# Minibinder design against a STAS/SEC14 domain-containing protein

The target was a STAS/SEC14 domain-containing protein from Reichenbachiellaceae.

Target sequence: MSISQITHQGKRIIFVDYSQCKNKKEMIDVVSQVADYLLALPDPHLLLLFDYTNAHGSTEFMNAAKAAREKILQSKTTKSAALGITGIKKILLNGYNAVSGEAKMKPFDNKEAALAYLLSAE

Starting binder: SPYEQIGPSDDPDDRVAGIEQLIKLDVKASPADRQVIKNTIVDKLDPSWDHIVKSDSLFNRLKAAAKGADPRLKAFLALVLKQIAEDKRAQ

Folding the sequences together gives this model.
Amino acid sequence: MSISQITHQGKRIIFVDYSQCKNKKEMIDVVSQVADYLLALPDPHLLLLFDYTNAHGSTEFMNAAKAAREKILQSKTTKSAALGITGIKKILLNGYNAVSGEAKMKPFDNKEAALAYLLSAE
Amino acid sequence: SPYEQIGPSDDPDDRVAGIEQLIKLDVKASPADRQVIKNTIVDKLDPSWDHIVKSDSLFNRLKAAAKGADPRLKAFLALVLKQIAEDKRAQ
């Protein structure tokens, strides 16, 4: 499943796994479901982990991700970490973060560091 | 998209040639076409990134092509070139 839940040190973390997407279309399919999935959760503050390892960077996906974020932030707050931000994805992430304010997605080299960040005090 | 047919090969040299052609087409493109062209350039850069990082020739070709780009696309390409240069240094 591309969207799942992890319990880490007693806190719920939502894991969005783009690493198994085979192409741009599958990336778009996952992101189209993310906002509704997250809005259906009772939590007012969401801890989010995104895995972009070997994923497909595109402007179309980036715009869809911005739209999903805007929808979520109408009623919730988020703290976000990302894995697998390499190459062109670094540029795409900078564009995503430029208009994100406190909802910026922070990149990490490994899952353990990302999880530690998500559980840390803001 | 007719722009996706430009440089369709898995060969990185052909993809960079496609990007060079897309940059030229962008100069006089409609606003709608400019967005499609930029998306297509991103789609070609993604699988080509490591090859461009490893090749001064491909990097220099992309840099030269960017000089003739429309100002909006040129600003984006400057960010791309800066990131490639950083990745080349990190090798």
């Amino acid at each position: 499943m591309s969207i799942s839940q992890i319990t880490h040190q007693g806190k719920r973390i939502i894991f969005v796994d783009y690493s198994q997407c085979k192409n741009k279309k599958e990336m778009i399919d996952v992101v189209s479901q993310v906002a509704d999935y997250l809005l259906a959760l009772p939590d007012p503050h969401l801890l989010l982990l995104f895995d972009y390892t070997n994923a497909h960077g595109s402007t179309e996906f980036m715009n869809a991700a911005k739209a999903a974020r805007e929808k979520i932030l109408q009623s919730k707050t988020t703290k976000s970490a990302a894995l697998g931000i390499t190459g062109i994805k670094k540029i795409l992430l900078n564009g995503y973060n430029a208009v994100s304010g406190e909802a910026k997605m922070k990149p990490f080299d490994n899952k353990e560091a990302a999880l530690a960040y998500l559980l840390s005090a803001e | 998209s007719p722009y996706e047919q430009i440089g369709p090969s898995d060969d990185p040299d052909d993809r960079v040639a496609g990007i060079e052609q897309l940059i030229k087409l962008d100069v006089k493109a409609s606003p709608a076409d400019r967005q499609v062209i930029k998306n297509t350039i991103v789609d070609k850069l993604d699988p080509s990134w490591d090859h461009i990082v490893k090749s001064d020739s491909l990097f220099n070709r992309l840099k030269a092509a960017a000089k003739g780009a429309d100002p909006r696309l040129k600003a984006f390409l400057a960010l791309v070139l800066k990131q490639i240069a950083e990745d080349k240094r990190a090798q």

All structures and effects on binding were computed with a model, not measured.

## The helices in and around the interface

The first mutant, V80R, ranked far worse than the starting binder, which remained the template. In binder helix 4, Val80 had grazed target Ile88 and Ile91, whereas the arginine version could not be placed reliably on the target. A long, charged side chain probably suited this hydrophobic spot poorly.

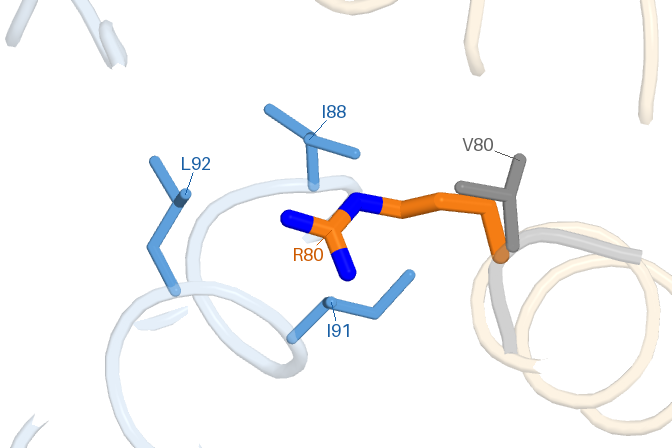
V80R laid onto the template's pose, with the old side chain gray, the new one orange, and target Ile88, Ile91 and Leu92 blue. Throughout, dashed lines are the polar contacts of just the one model drawn; the description keeps to bonds found in a majority of the models.

S57E, in helix 3, was predicted to be tolerated, with no gain, and was not kept. Neither serine nor glutamate made lasting contact with the target.

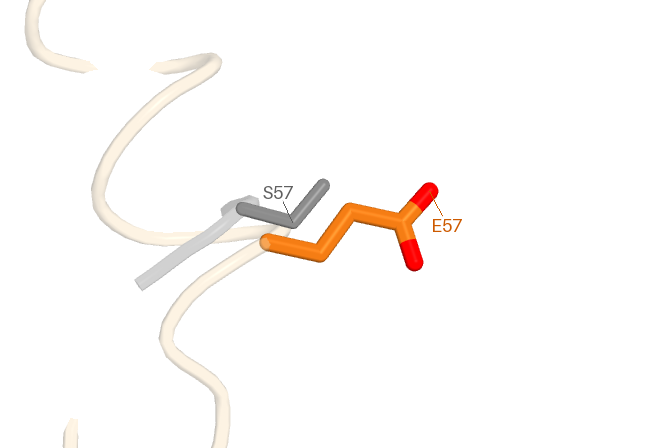
S57E, with no target residue close enough to draw.

Together, L45F and F76M underperformed badly in silico and were dropped. Binder Leu45, in helix 2, had rested against target Ile88, while binder Phe76, in helix 4, had lightly touched target Ile88 and Ile91. The mutant had no dependable binding pose. Reshaping this nonpolar surface may have spoiled the fit, but neither edit could be blamed alone.

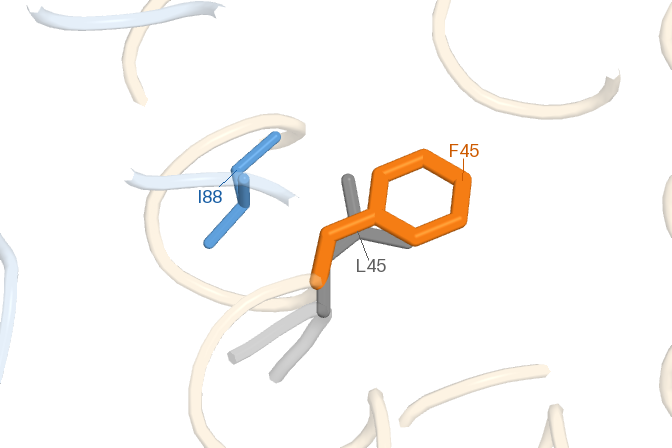
L45F beside target Ile88.

V42F was expected to reduce affinity and was set aside. In helix 2, Val42 had sat against target Ser58, and phenylalanine reached target Gly57, Ile88 and Leu92 as well. Despite its wider reach, the ring may have been too bulky to sit comfortably between the target's loop and helix.

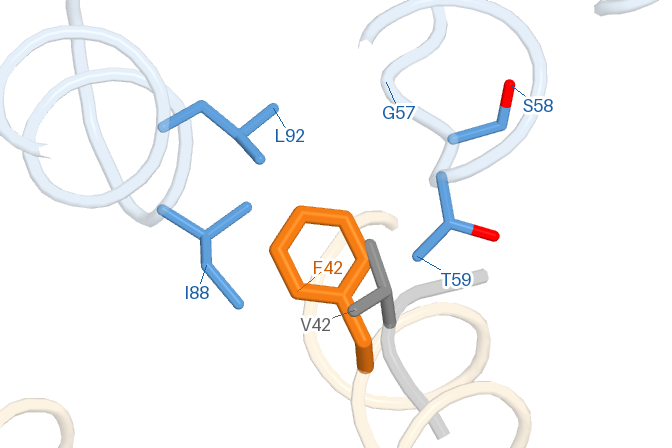
V42F among target Gly57, Ser58, Thr59, Ile88 and Leu92.

With L79K, the mutant ranked about level with the template, which stayed unchanged. Both side chains only brushed target Ile91 from helix 4, so the lysine's charge could plausibly remain in water.

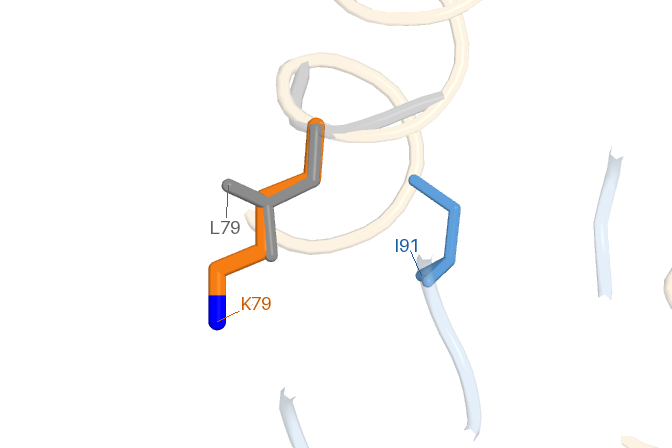
L79K near target Ile91.

Pairing D43S with V80L was predicted to be damaging, and neither edit was retained. Serine removed the salt bridge from binder Asp43 to target Lys24. Binder Leu80 pressed more fully against target Ile88 and Ile91 than valine had, and binder Asn39 and Val42 gained contact with target Glu60 and Ile88, respectively. The lost charge pair may have outweighed the added packing, although the edits were not tested separately.

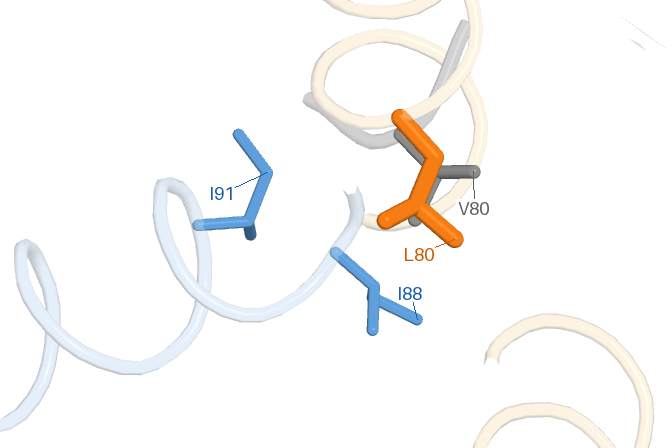
V80L beside target Ile88 and Ile91.

## The binder's N-terminal loop

The Q5N mutant outperformed the starting binder in silico and became the template. The edit shortened an amide side chain in a loop, where neither version held a steady contact with the target. The contacts did not explain the gain.

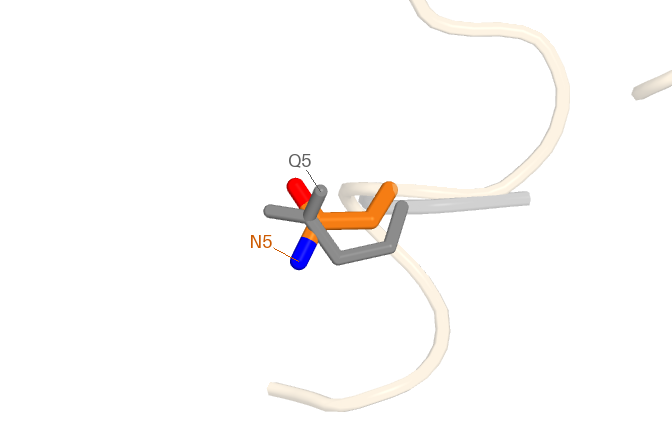
Q5N, with no target residue within drawing range.

## Aromatic residues facing the target's Ile88 helix

F76H ranked far below the new template and was discarded. Binder Phe76 had skimmed target Ile88 and Ile91, but histidine kept only the light touch on Ile91. Helix 2 also lost contacts: the hydrogen bond from binder Asn39 to target Thr59, and the packing of binder Val42 and Asp46 against target Ser58 and His56, respectively. The smaller, more polar ring may have disturbed how the binder's helices sat together.

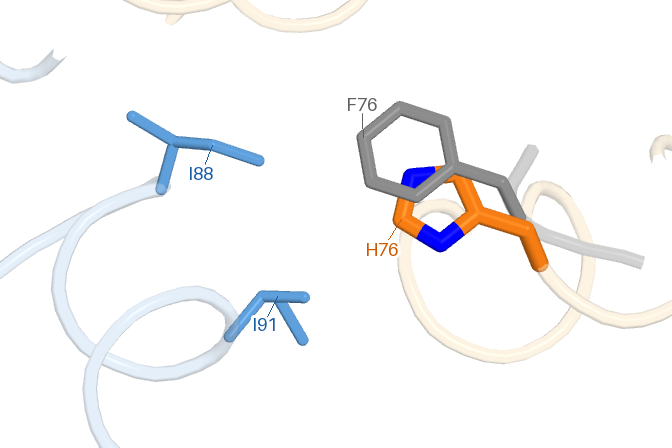
F76H near target Ile88 and Ile91.

Lower affinity was predicted for W49L, so the tryptophan stayed. Binder Trp49 had covered target Gly87 and Ile88, whereas leucine met target Ile88, Lys89 and Leu92 in a different pose. A broad, flat ring can lie over the backbone that a glycine leaves exposed, and this may have helped set the binder's orientation.

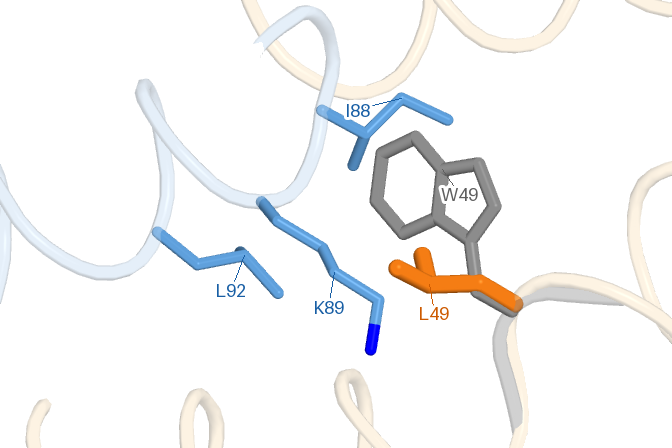
W49L with target Ile88, Lys89 and Leu92, the old binder laid onto the new pose.

## Helix 2 and the target's His56 loop

V42R was predicted to be severely damaging and was rejected. In this template, binder Val42 nestled against target Ser58, Thr59 and Leu92. Arginine exchanged that packing for a hydrogen bond to Thr59, and binder Asp46 lost contact with target His56. The hydrogen bond apparently could not make up for putting a large, charged group in a snug site.

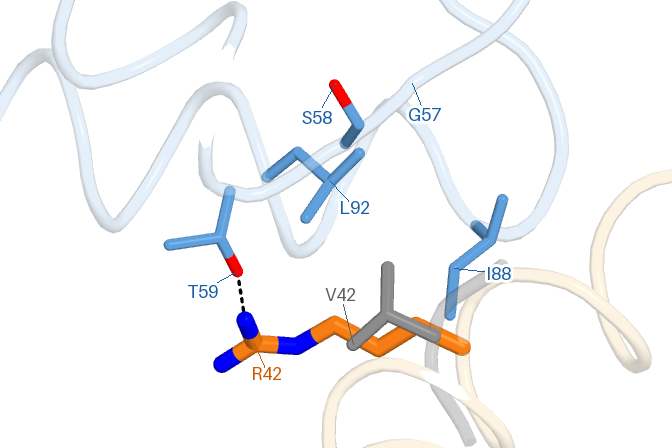
V42R among target Gly57, Ser58, Thr59, Ile88 and Leu92.

The D46T mutant ranked worse and went no further. Binder Asp46 had lain against target His56, Gly57 and Ile88, with a hydrogen bond to the Gly57 backbone and a salt bridge to target Lys89. Threonine preserved only the hydrogen bond. Binder Leu45 gained packing against target Ile88, but binder Val42 lost target Leu92. Aspartate's shape and charge both seemed useful here.

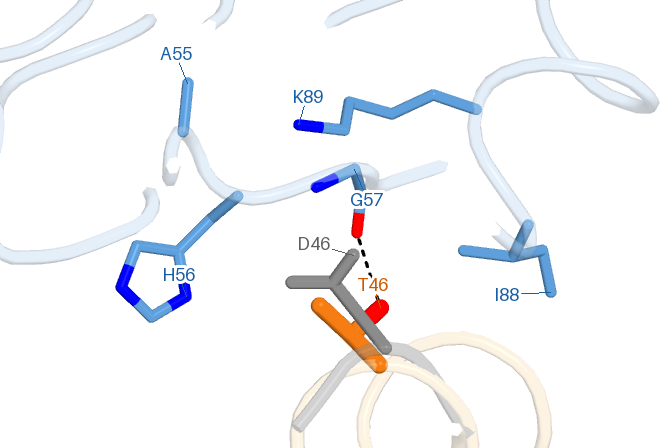
D46T with target Ala55, His56, Gly57, Ile88 and Lys89.

V42A underperformed by a wide margin in silico, leaving the template as it was. Alanine gave up valine's packing and made only glancing contact with target Thr59 and Ile88. Binder Asp43 traded its salt bridge with target Lys24 for hydrogen bonding to Thr59, and binder Leu45 gained contact with Ile88. Meanwhile, binder Asn39 lost its hydrogen bond to Thr59 and binder Asp46 left target His56. With larger and smaller replacements all ranking worse, the site appeared to need something close to valine's size.

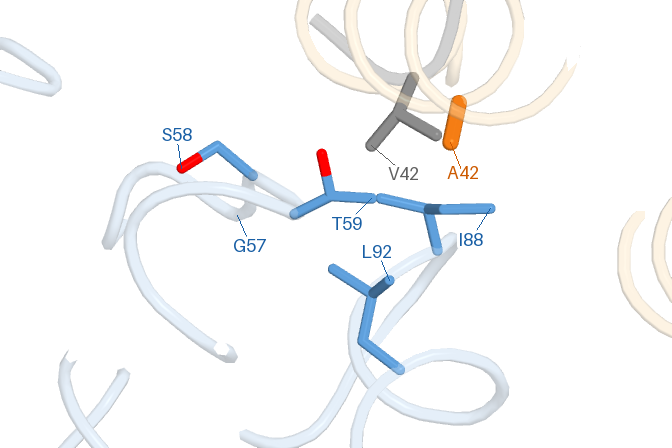
V42A among target Gly57, Ser58, Thr59, Ile88 and Leu92.

## Helices 2 and 4 and the target's Lys90 region

The combination of K44L and Q83E was expected to enhance affinity, and it became the template. Binder position 44 had no stable target contact before or after. Binder Gln83 had leaned on target Lys90 and Ile91; glutamate kept the Ile91 contact and formed a salt bridge with Lys90. Binder Phe76 also settled against Ile91. The new charge pair made chemical sense, but this mutant alone could not show which edit mattered.

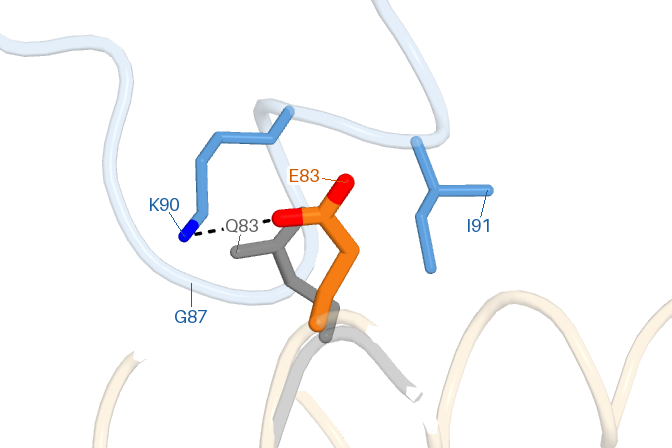
Q83E facing target Gly87, Lys90 and Ile91.

R72S together with the reversal E83Q ranked about the same as the template and was not adopted. Binder position 72 made no persistent target contact in either form. Binder Gln83 returned to packing against target Lys90 and Ile91 without the salt bridge, suggesting that the bridge was dispensable, unless R72S had offset its loss.

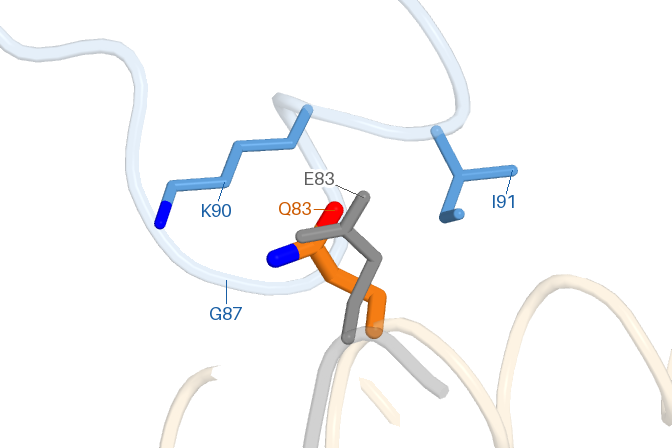
E83Q beside target Gly87, Lys90 and Ile91.

A mutant carrying L45M and F76Y was predicted to be tolerated but no better, so the template stood. Binder Met45 took over leucine's contact with target Ile88, and binder Tyr76 took over phenylalanine's with target Ile91. Binder Asp46 regained a salt bridge to target Lys89 that this template lacked. Unlike L45F with F76M, this pair kept a nonaromatic hydrophobic side chain at 45 and a six-membered ring at 76, which may explain the difference.

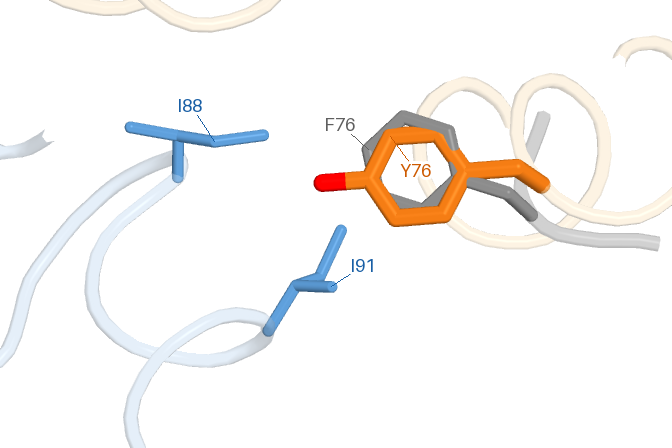
F76Y near target Ile88 and Ile91.

On its own, E83Q left predicted affinity essentially unchanged, and the template kept Glu83. Glutamine still touched target Lys90 but lost the salt bridge and the contact with target Ile91. Since this mutant retained Leu44, the earlier gain probably owed more to K44L, perhaps through an effect on the binder's own fold.

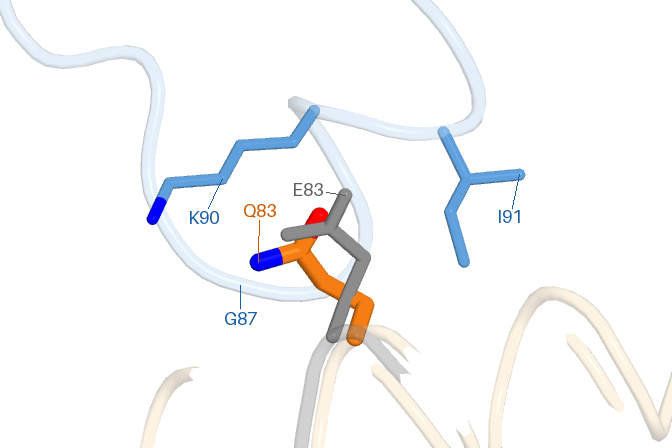
E83Q with target Gly87, Lys90 and Ile91.

## Helix 2 beside the binder's Asp46

P47A was predicted to be advantageous and was carried forward. Neither residue engaged the target steadily. Binder Asn39 gained packing against target Glu60, while binder Glu4 and Asp43 came close to that same glutamate, normally an unfavorable meeting of like charges. These contacts offered no clear explanation. Proline lacks a backbone hydrogen-bond donor, so alanine may have allowed a more regular helix beside Asp46.

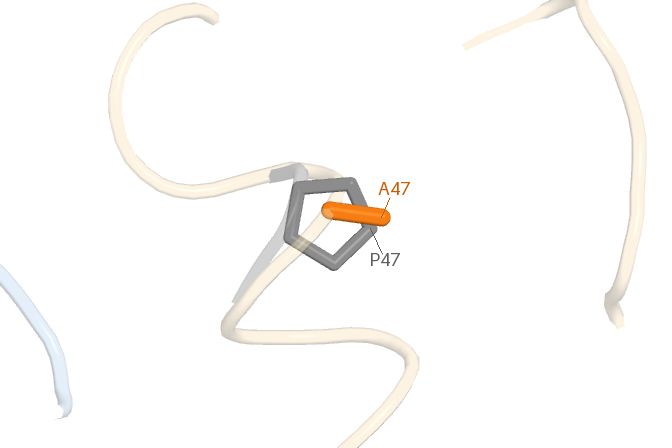
P47A, with no target residue near enough to show.

## What the predictions favor

The best design combined Q5N, K44L, P47A and Q83E. It ranked far better than the starting binder, and its interface was predicted with confidence.

Final binder: SPYENIGPSDDPDDRVAGIEQLIKLDVKASPADRQVIKNTIVDLLDASWDHIVKSDSLFNRLKAAAKGADPRLKAFLALVLKEIAEDKRAQ

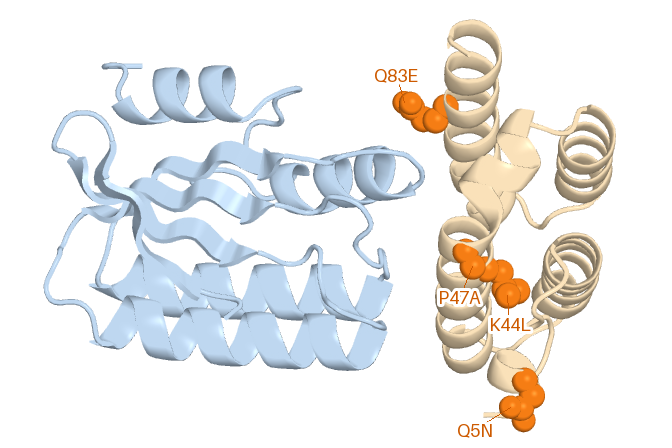
The final complex, with the target pale blue, the binder pale orange and the side chains changed by Q5N, K44L, P47A and Q83E as orange spheres.

The modelled interface rested on binder helices 2 and 4. Along helix 2, the predictions favored a compact valine at 42 against target Ser58 and Leu92, aspartate at 46 against target His56 and Gly57, and tryptophan at 49 over target Gly87 and Ile88. Binder Asn39 lay against target Thr59 and Glu60 but was never varied. Evidence from paired edits also supported aspartate at 43 opposite target Lys24, and leucine or methionine at 45 against target Ile88.

Along helix 4, the predictions favored covering target Ile91 with a nonpolar residue at 80 and phenylalanine at 76, where tyrosine was tolerated alongside L45M. Binder Glu83 and Asp87 paired with target Lys90, although glutamine served about as well at 83.

The edits to avoid, by these predictions, were arginine at binder positions 42 or 80, a much larger or smaller residue at 42, threonine at 46, leucine at 49, histidine at 76, and L45F combined with F76M. Every predicted gain left the central contact residues in place and included an edit at a position with no steady target contact.